Biochemist: Which surface of mouse ephrin-A5 does this antibody Fv cover?

The target's receptor-binding domain: ADRYAVYWNSSNPRFQRGDYHIDVCINDYLDVFCPHYEDSVPEDKTERYVLYMVNFDGYSACDHTSKGFKRWECNRPHSPNGPLKFSEKFQLFTPFSLGFEFRPGREYFYISSAIPDNGRRSCLKLKVFVRPTN

The starting Fv: VH: EVQLVQSGAEVKKPGASVKVSCKASGYIFTDFGAHWVRQAPGQGLEWIGGITTWKGKTIYRRKFQGRVTMTADTSTSTVYMELSSLRSEDTAVYYCARGGFPPGSYWGQGTLVTVSS VL: DVQVTQSPSSLSASVGDRVTITCRSSQSTHDEDDKNQVSWYLHKPGKAPQLLIYEYGNRASGVPDRFSGSGSGTDFTLTISSLQPEDFATYYCMQADKDEVTFGQGTKVEIK

Structure prediction before any mutation:
Amino acid sequence: ADRYAVYWNSSNPRFQRGDYHIDVCINDYLDVFCPHYEDSVPEDKTERYVLYMVNFDGYSACDHTSKGFKRWECNRPHSPNGPLKFSEKFQLFTPFSLGFEFRPGREYFYISSAIPDNGRRSCLKLKVFVRPTN
Amino acid sequence: EVQLVQSGAEVKKPGASVKVSCKASGYIFTDFGAHWVRQAPGQGLEWIGGITTWKGKTIYRRKFQGRVTMTADTSTSTVYMELSSLRSEDTAVYYCARGGFPPGSYWGQGTLVTVSS
Amino acid sequence: DVQVTQSPSSLSASVGDRVTITCRSSQSTHDEDDKNQVSWYLHKPGKAPQLLIYEYGNRASGVPDRFSGSGSGTDFTLTISSLQPEDFATYYCMQADKDEVTFGQGTKVEIK
């Protein structure tokens, strides 16, 4: 199984291009690394995010509010153990969590919203394509 | 709005079978699995098993293996759980719940199954 | 099989009290990728269970911020920072591990 690292911050050039995507197989992993800063950086100068899984319309509009599902909070920019890390396994069926099932040949979408919400939409977004099994 | 609507209460004799339905609406049925959980009187919640709705793959808790069958009908967006060889200990409220994220956030209203002679 | 034990089994508290419920699972043999899928539910008689916390620390949509979850490894905690009249209920933790889902035995919270 392969693992795909995504560094979720606005300085990541893949997000700056606006077309960040990964192609995964079933049972591969996505590892999301939150923004992380030295203690000398004031908290109000740090990027902090809530990450959502959304449908295509939410992805296109960067809108989690109608049909988005909260996945992770990137809310510890000075964590002593380095960046918060959150992982998604792209599996067909999971007993955990009564959980998400990922289908071959389908696309899945992640977006973020800033913490705190200052009335500006700040959108980093990722598309994941799950490759057909045959 | 996501809804899971279950069939009505059942009264059964020991040795019979019961089949409970759970009709889903407000989401793409085949994108999320389904699970069944029960609560017997005076007891806690007990997971029975789950099913992928698009493929019909099931996982059952070991104590129910051989007595439970779960199926999904994509044309009606309905999941079924059938429990056979009923005993008085199977008296419980049976809930369906949608799989997927966030975990276990959508539940049916519950179906009381009473097993008595 | 994973065993999940809650503590306490019941408690009595007054409105405004801080309440802490703990959940301990048996030692997991699974790899890091199956770890810590712990959720907390509220259950009142005659109603379906209501999700409060998922993935040990994330509040579900619409859940008041007085509810919080924390923990790591095999030990997890639900905290209600200031108990309200609507919070008396039975609380369950749930852990999924590989091919099974296990609920704790429940903690009944009663108002004094």

Structural biologist: Mainly a hydrophobic stretch of loop and helix from target F93 to P104, along with neighbouring strands bearing arginines. Numbering is sequential along each chain, rather than following an antibody scheme. Every structure and outcome here is computed, with nothing measured in a lab.

Biochemist: Take the start as the parent sequence. Is the mutant with heavy D31E, heavy F101E and light D34I worse at binding?

Structural biologist: No, it is predicted to be about equivalent, so the parent sequence stays. Heavy E31 keeps the salt bridge to target R106 but loses R103. Heavy F101 lies against target F69, K70, R71 and F100, whereas glutamate retains only F69. Light 34 is peripheral either way. The pose shifts, and new contacts from heavy H35 may offset the losses.

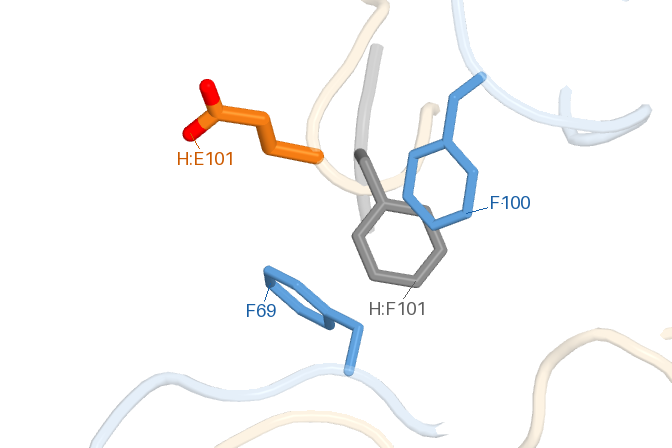
Heavy F101E near target F69 and F100, with the old binder overlaid on the new pose, the old side chain gray, the new orange and target residues blue. Throughout, dashed lines are the polar contacts of just the one model drawn; the discussion ignores those that don't recur across predictions.

Biochemist: With heavy H35V, heavy F101Y and light M94Y, is binding tightened or loosened?

Structural biologist: Loosened, going by the prediction. In the parent sequence, heavy H35 rests on target L98, heavy F101 covers the patch around target R71, and light M94 has no stable contact. The mutant cannot be placed reliably, so the cause stays open.

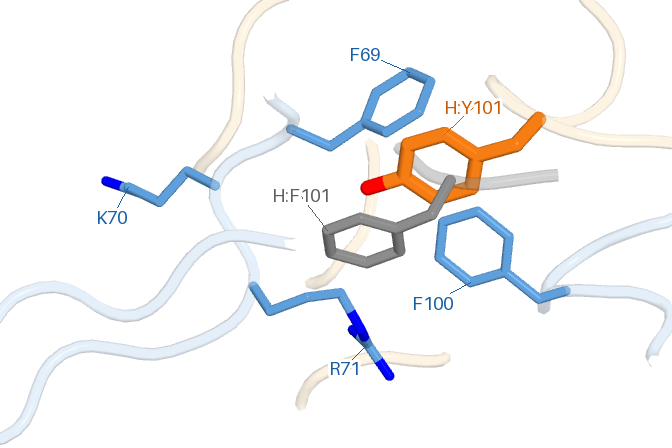
Heavy F101Y with target F69, K70, R71 and F100.

Biochemist: Tell me whether combining heavy G33A, heavy G99T and light D33L gains or loses affinity.

Structural biologist: It loses predicted affinity. Leucine cannot reproduce light D33's salt bridge to target R3 or its hydrogen bond to Y29. Both heavy glycines skim the target loop, where larger residues might crowd it, but there is no trustworthy pose to check that against.

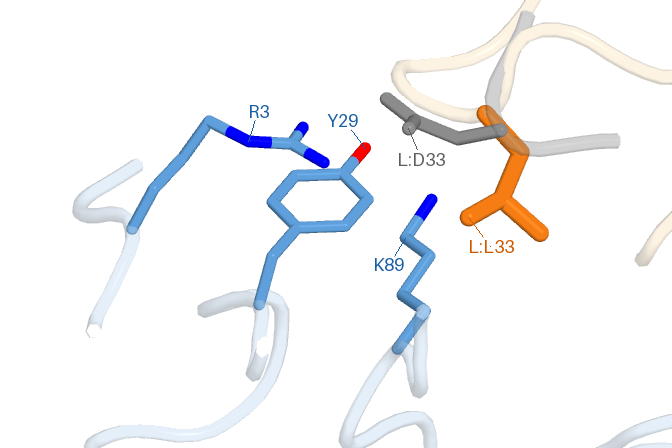
Light D33L with target R3, Y29 and K89.

Biochemist: True or false: heavy F32L, heavy P102S and light V101M together strengthen binding.

Structural biologist: True, modelled binding improves, and this becomes the parent sequence. The contacts don't explain why. Heavy L32 meets target F69 and F100 as phenylalanine does, heavy S102 gives up proline's contact with target F69, and light M101 only grazes target P95, where valine packs. Heavy D31 also loses its salt bridges.

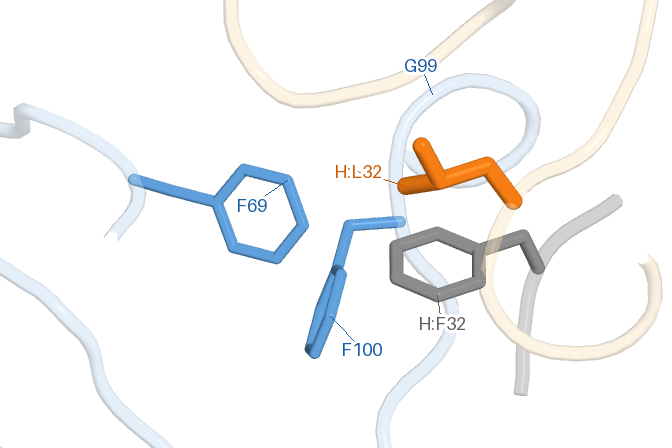
Heavy F32L with target F69, G99 and F100.

Biochemist: Is the mutant with heavy W54V, light H30M and light Y54D a worse binder than that parent sequence?

Structural biologist: Yes, it is predicted to be worse. Heavy 54 loses its packing against target R103, and light 54 its hydrogen bond to the target K70 backbone, plausibly because the shorter side chains cannot reach. Light 30 has no lasting contact in either form, and the pose shifts.

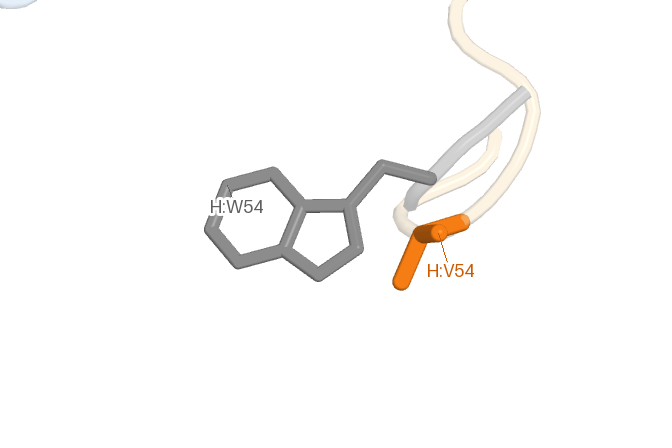
Heavy W54V, with the old binder overlaid on the new pose and no target residue near enough to draw.

Biochemist: Do light D33M, N36L and E100I tighten or loosen binding?

Structural biologist: Seemingly neither, as modelled, so they are not kept. Light M33 still lies against target Y29, adding packing on K89 and a backbone hydrogen bond to R3. The other two positions never settle against the target. Elsewhere, heavy chain gains and losses may cancel.

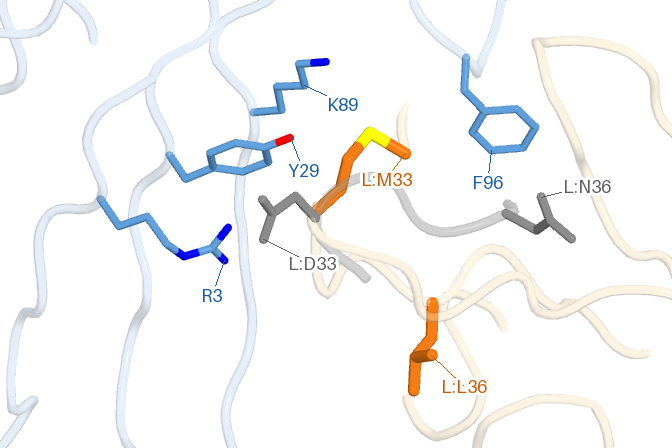
Light D33M and N36L with target R3, Y29, K89 and F96.

Biochemist: Does heavy K57W alone gain or lose affinity?

Structural biologist: It probably loses affinity, according to the prediction. Lysine lies along target F93, whereas tryptophan meets L92 and E101 instead. Contacts appear elsewhere too, so leaving target F93 may cost more than they return.

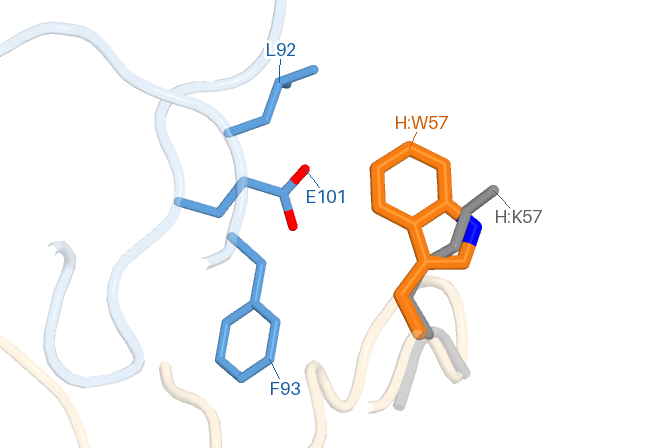
Heavy K57W with target L92, F93 and E101.

Biochemist: True or false: heavy T52S with light D34N and A96P strengthens binding.

Structural biologist: True, computed binding improves, and all three join the parent sequence. Heavy S52 stays against target F93 and hydrogen bonds to E101, where threonine only packs. Light N34 reaches target F96, unlike aspartate, and light P96 preserves alanine's contact with that ring. A neutral amide may suit this hydrophobic spot better than a charge, but no single mutation can take the credit.

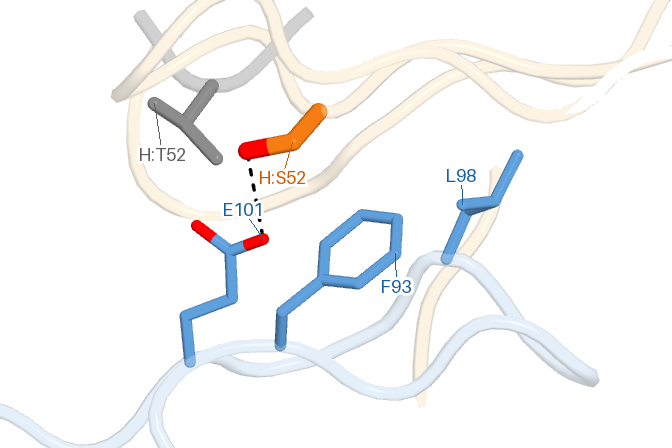
Heavy T52S with target F93, L98 and E101.

Biochemist: Is binding worse with heavy L32F, heavy W54Y and light D33L?

Structural biologist: Yes, probably, in the prediction. Heavy 32 keeps target F69 but loses F100, while heavy 54 keeps target R103 and adds E101. Light L33 packs against target Y29, S87 and K89, but forfeits aspartate's hydrogen bond to Y29 and salt bridge to K89. Those polar losses could contribute.

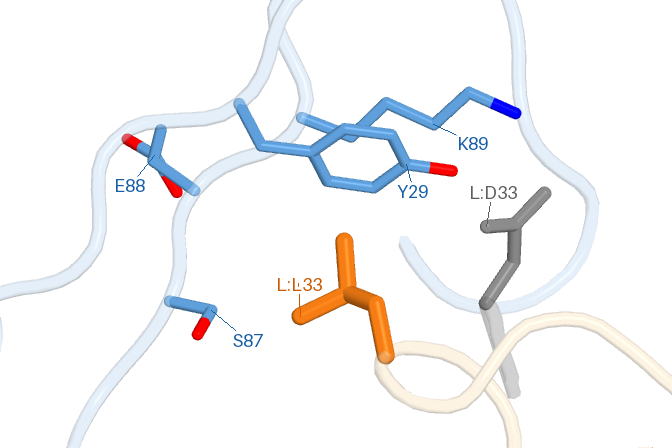
Light D33L with target Y29, S87, E88 and K89.

Biochemist: With light N58W, is binding tightened or loosened?

Structural biologist: Tightened, by the look of the model, and the mutation enters the parent sequence. Asparagine touches target W72 and hydrogen bonds to the E73 backbone; tryptophan lies across target E73 and F86. Its broad ring presumably buries more of these strands. Meanwhile, light D33 switches its salt bridge from target K89 to R3.

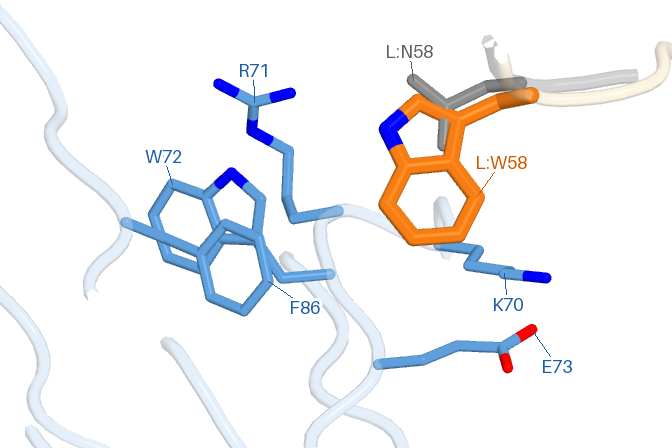
Light N58W near target W72, E73 and F86, with the old binder overlaid on the new pose.

Biochemist: Tell me whether the mutant with heavy F101D, light D31W and light Q37G gains or loses affinity.

Structural biologist: It loses a great deal of predicted affinity. In the parent sequence, heavy F101 nestles among target M53, R71, E88 and F100, and light D31 pairs with target K89. Light Q37 touches target F96 and L98 and hydrogen bonds to the F96 backbone. Replacing all three likely removes too much support, though the mutant's pose is too uncertain to read.

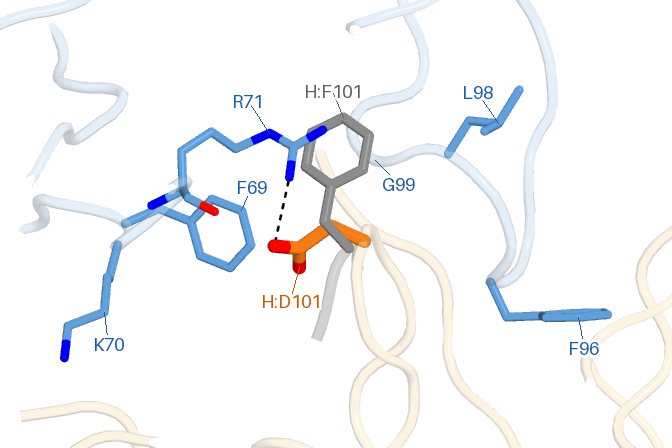
Heavy F101D near target F69, R71 and L98, with the old binder overlaid on the new pose.

Biochemist: True or false: heavy D31E with light T29L and W58N strengthens binding.

Structural biologist: False; binding is expected to weaken. Heavy E31 loses aspartate's salt bridges to target R103 and R106 despite sharing its charge, and light 29 loses a glancing contact with target F96. Light N58 leaves target F86 for W72 and the E73 backbone, and the pose shifts. Since tryptophan helps on its own, removing it likely contributes.

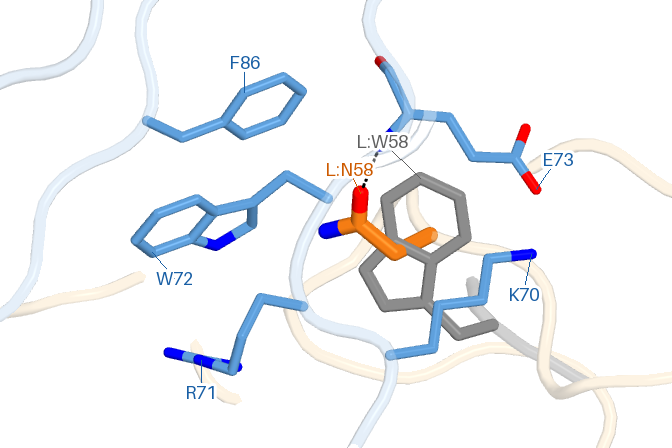
Light W58N with target K70, R71, W72, E73 and F86.

Biochemist: Is the light K35N, W58N and D97L mutant worse at binding than the parent sequence?

Structural biologist: Yes, it is computed to be worse. Light K35N removes a positive charge beside target R71 and adds contacts with F86 and S87, which looks favorable. However, light 58 again trades its ring packing for asparagine's contacts, and light 97 no longer brushes target P95 and F96. Any benefit seems outweighed.

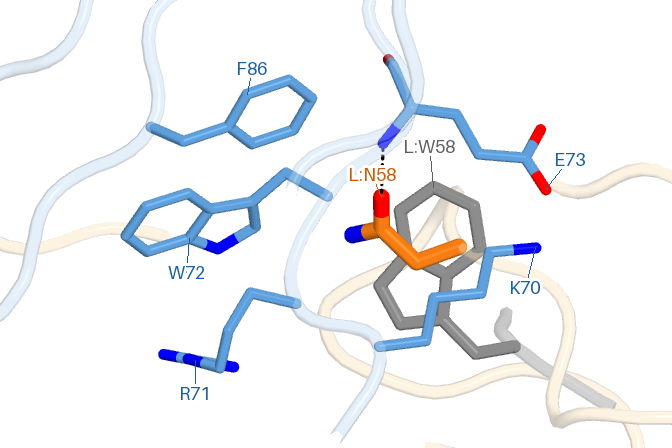
Light W58N beside target R71, W72, E73 and F86.

Biochemist: With heavy W54Y, light W58N and light D97L, is binding tightened or loosened?

Structural biologist: Loosened, the prediction suggests. Heavy Y54 holds target R103 but loses E101, light N58 gives up target F86, and light L97 loses its faint contacts as the pose shifts. The missing light W58 is again a likely contributor, though not isolated here.

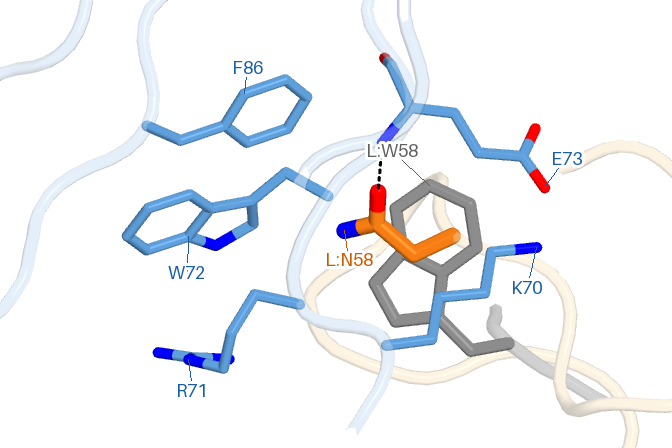
Light W58N near target W72, E73 and F86.

Biochemist: Which sequence ranks best overall?

Structural biologist: The one carrying heavy F32L, T52S and P102S with light D34N, N58W, A96P and V101M. Its predicted binding is far better than the start's, and its interface is confidently modelled.

Its sequence: VH: EVQLVQSGAEVKKPGASVKVSCKASGYIFTDLGAHWVRQAPGQGLEWIGGISTWKGKTIYRRKFQGRVTMTADTSTSTVYMELSSLRSEDTAVYYCARGGFSPGSYWGQGTLVTVSS VL: DVQVTQSPSSLSASVGDRVTITCRSSQSTHDEDNKNQVSWYLHKPGKAPQLLIYEYGWRASGVPDRFSGSGSGTDFTLTISSLQPEDFATYYCMQPDKDEMTFGQGTKVEIK

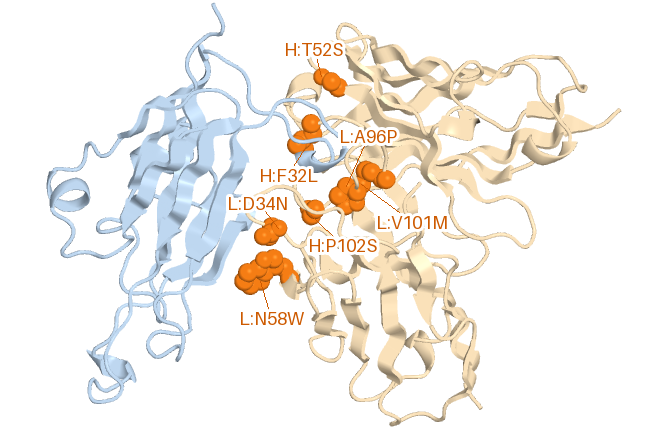
The whole final complex, with the target pale blue, the binder pale orange and side chains that differ from the start as orange spheres.

Biochemist: So what does this target want from a binder?

Structural biologist: The predictions favor close packing over target F93 to F100, supplied by heavy L32, K57 and I59 and light Q37 and P96. Heavy G33 and G100 pair backbone to backbone with that stretch, and a small hydroxyl at heavy 52 bonds to target E101. They also favor aromatics at heavy 54 against target R103, heavy 101 against target R71 and F100, and light 58 against target E73 and F86. Acids at heavy 31 and light 31, 33 and 55 meet the target's basic rim.

The clearest evidence supports tryptophan at light 58, while tryptophan at heavy 57 is probably best avoided. The predictions also discourage stripping several aromatic or polar contacts together, though grouped mutations leave each position's share uncertain.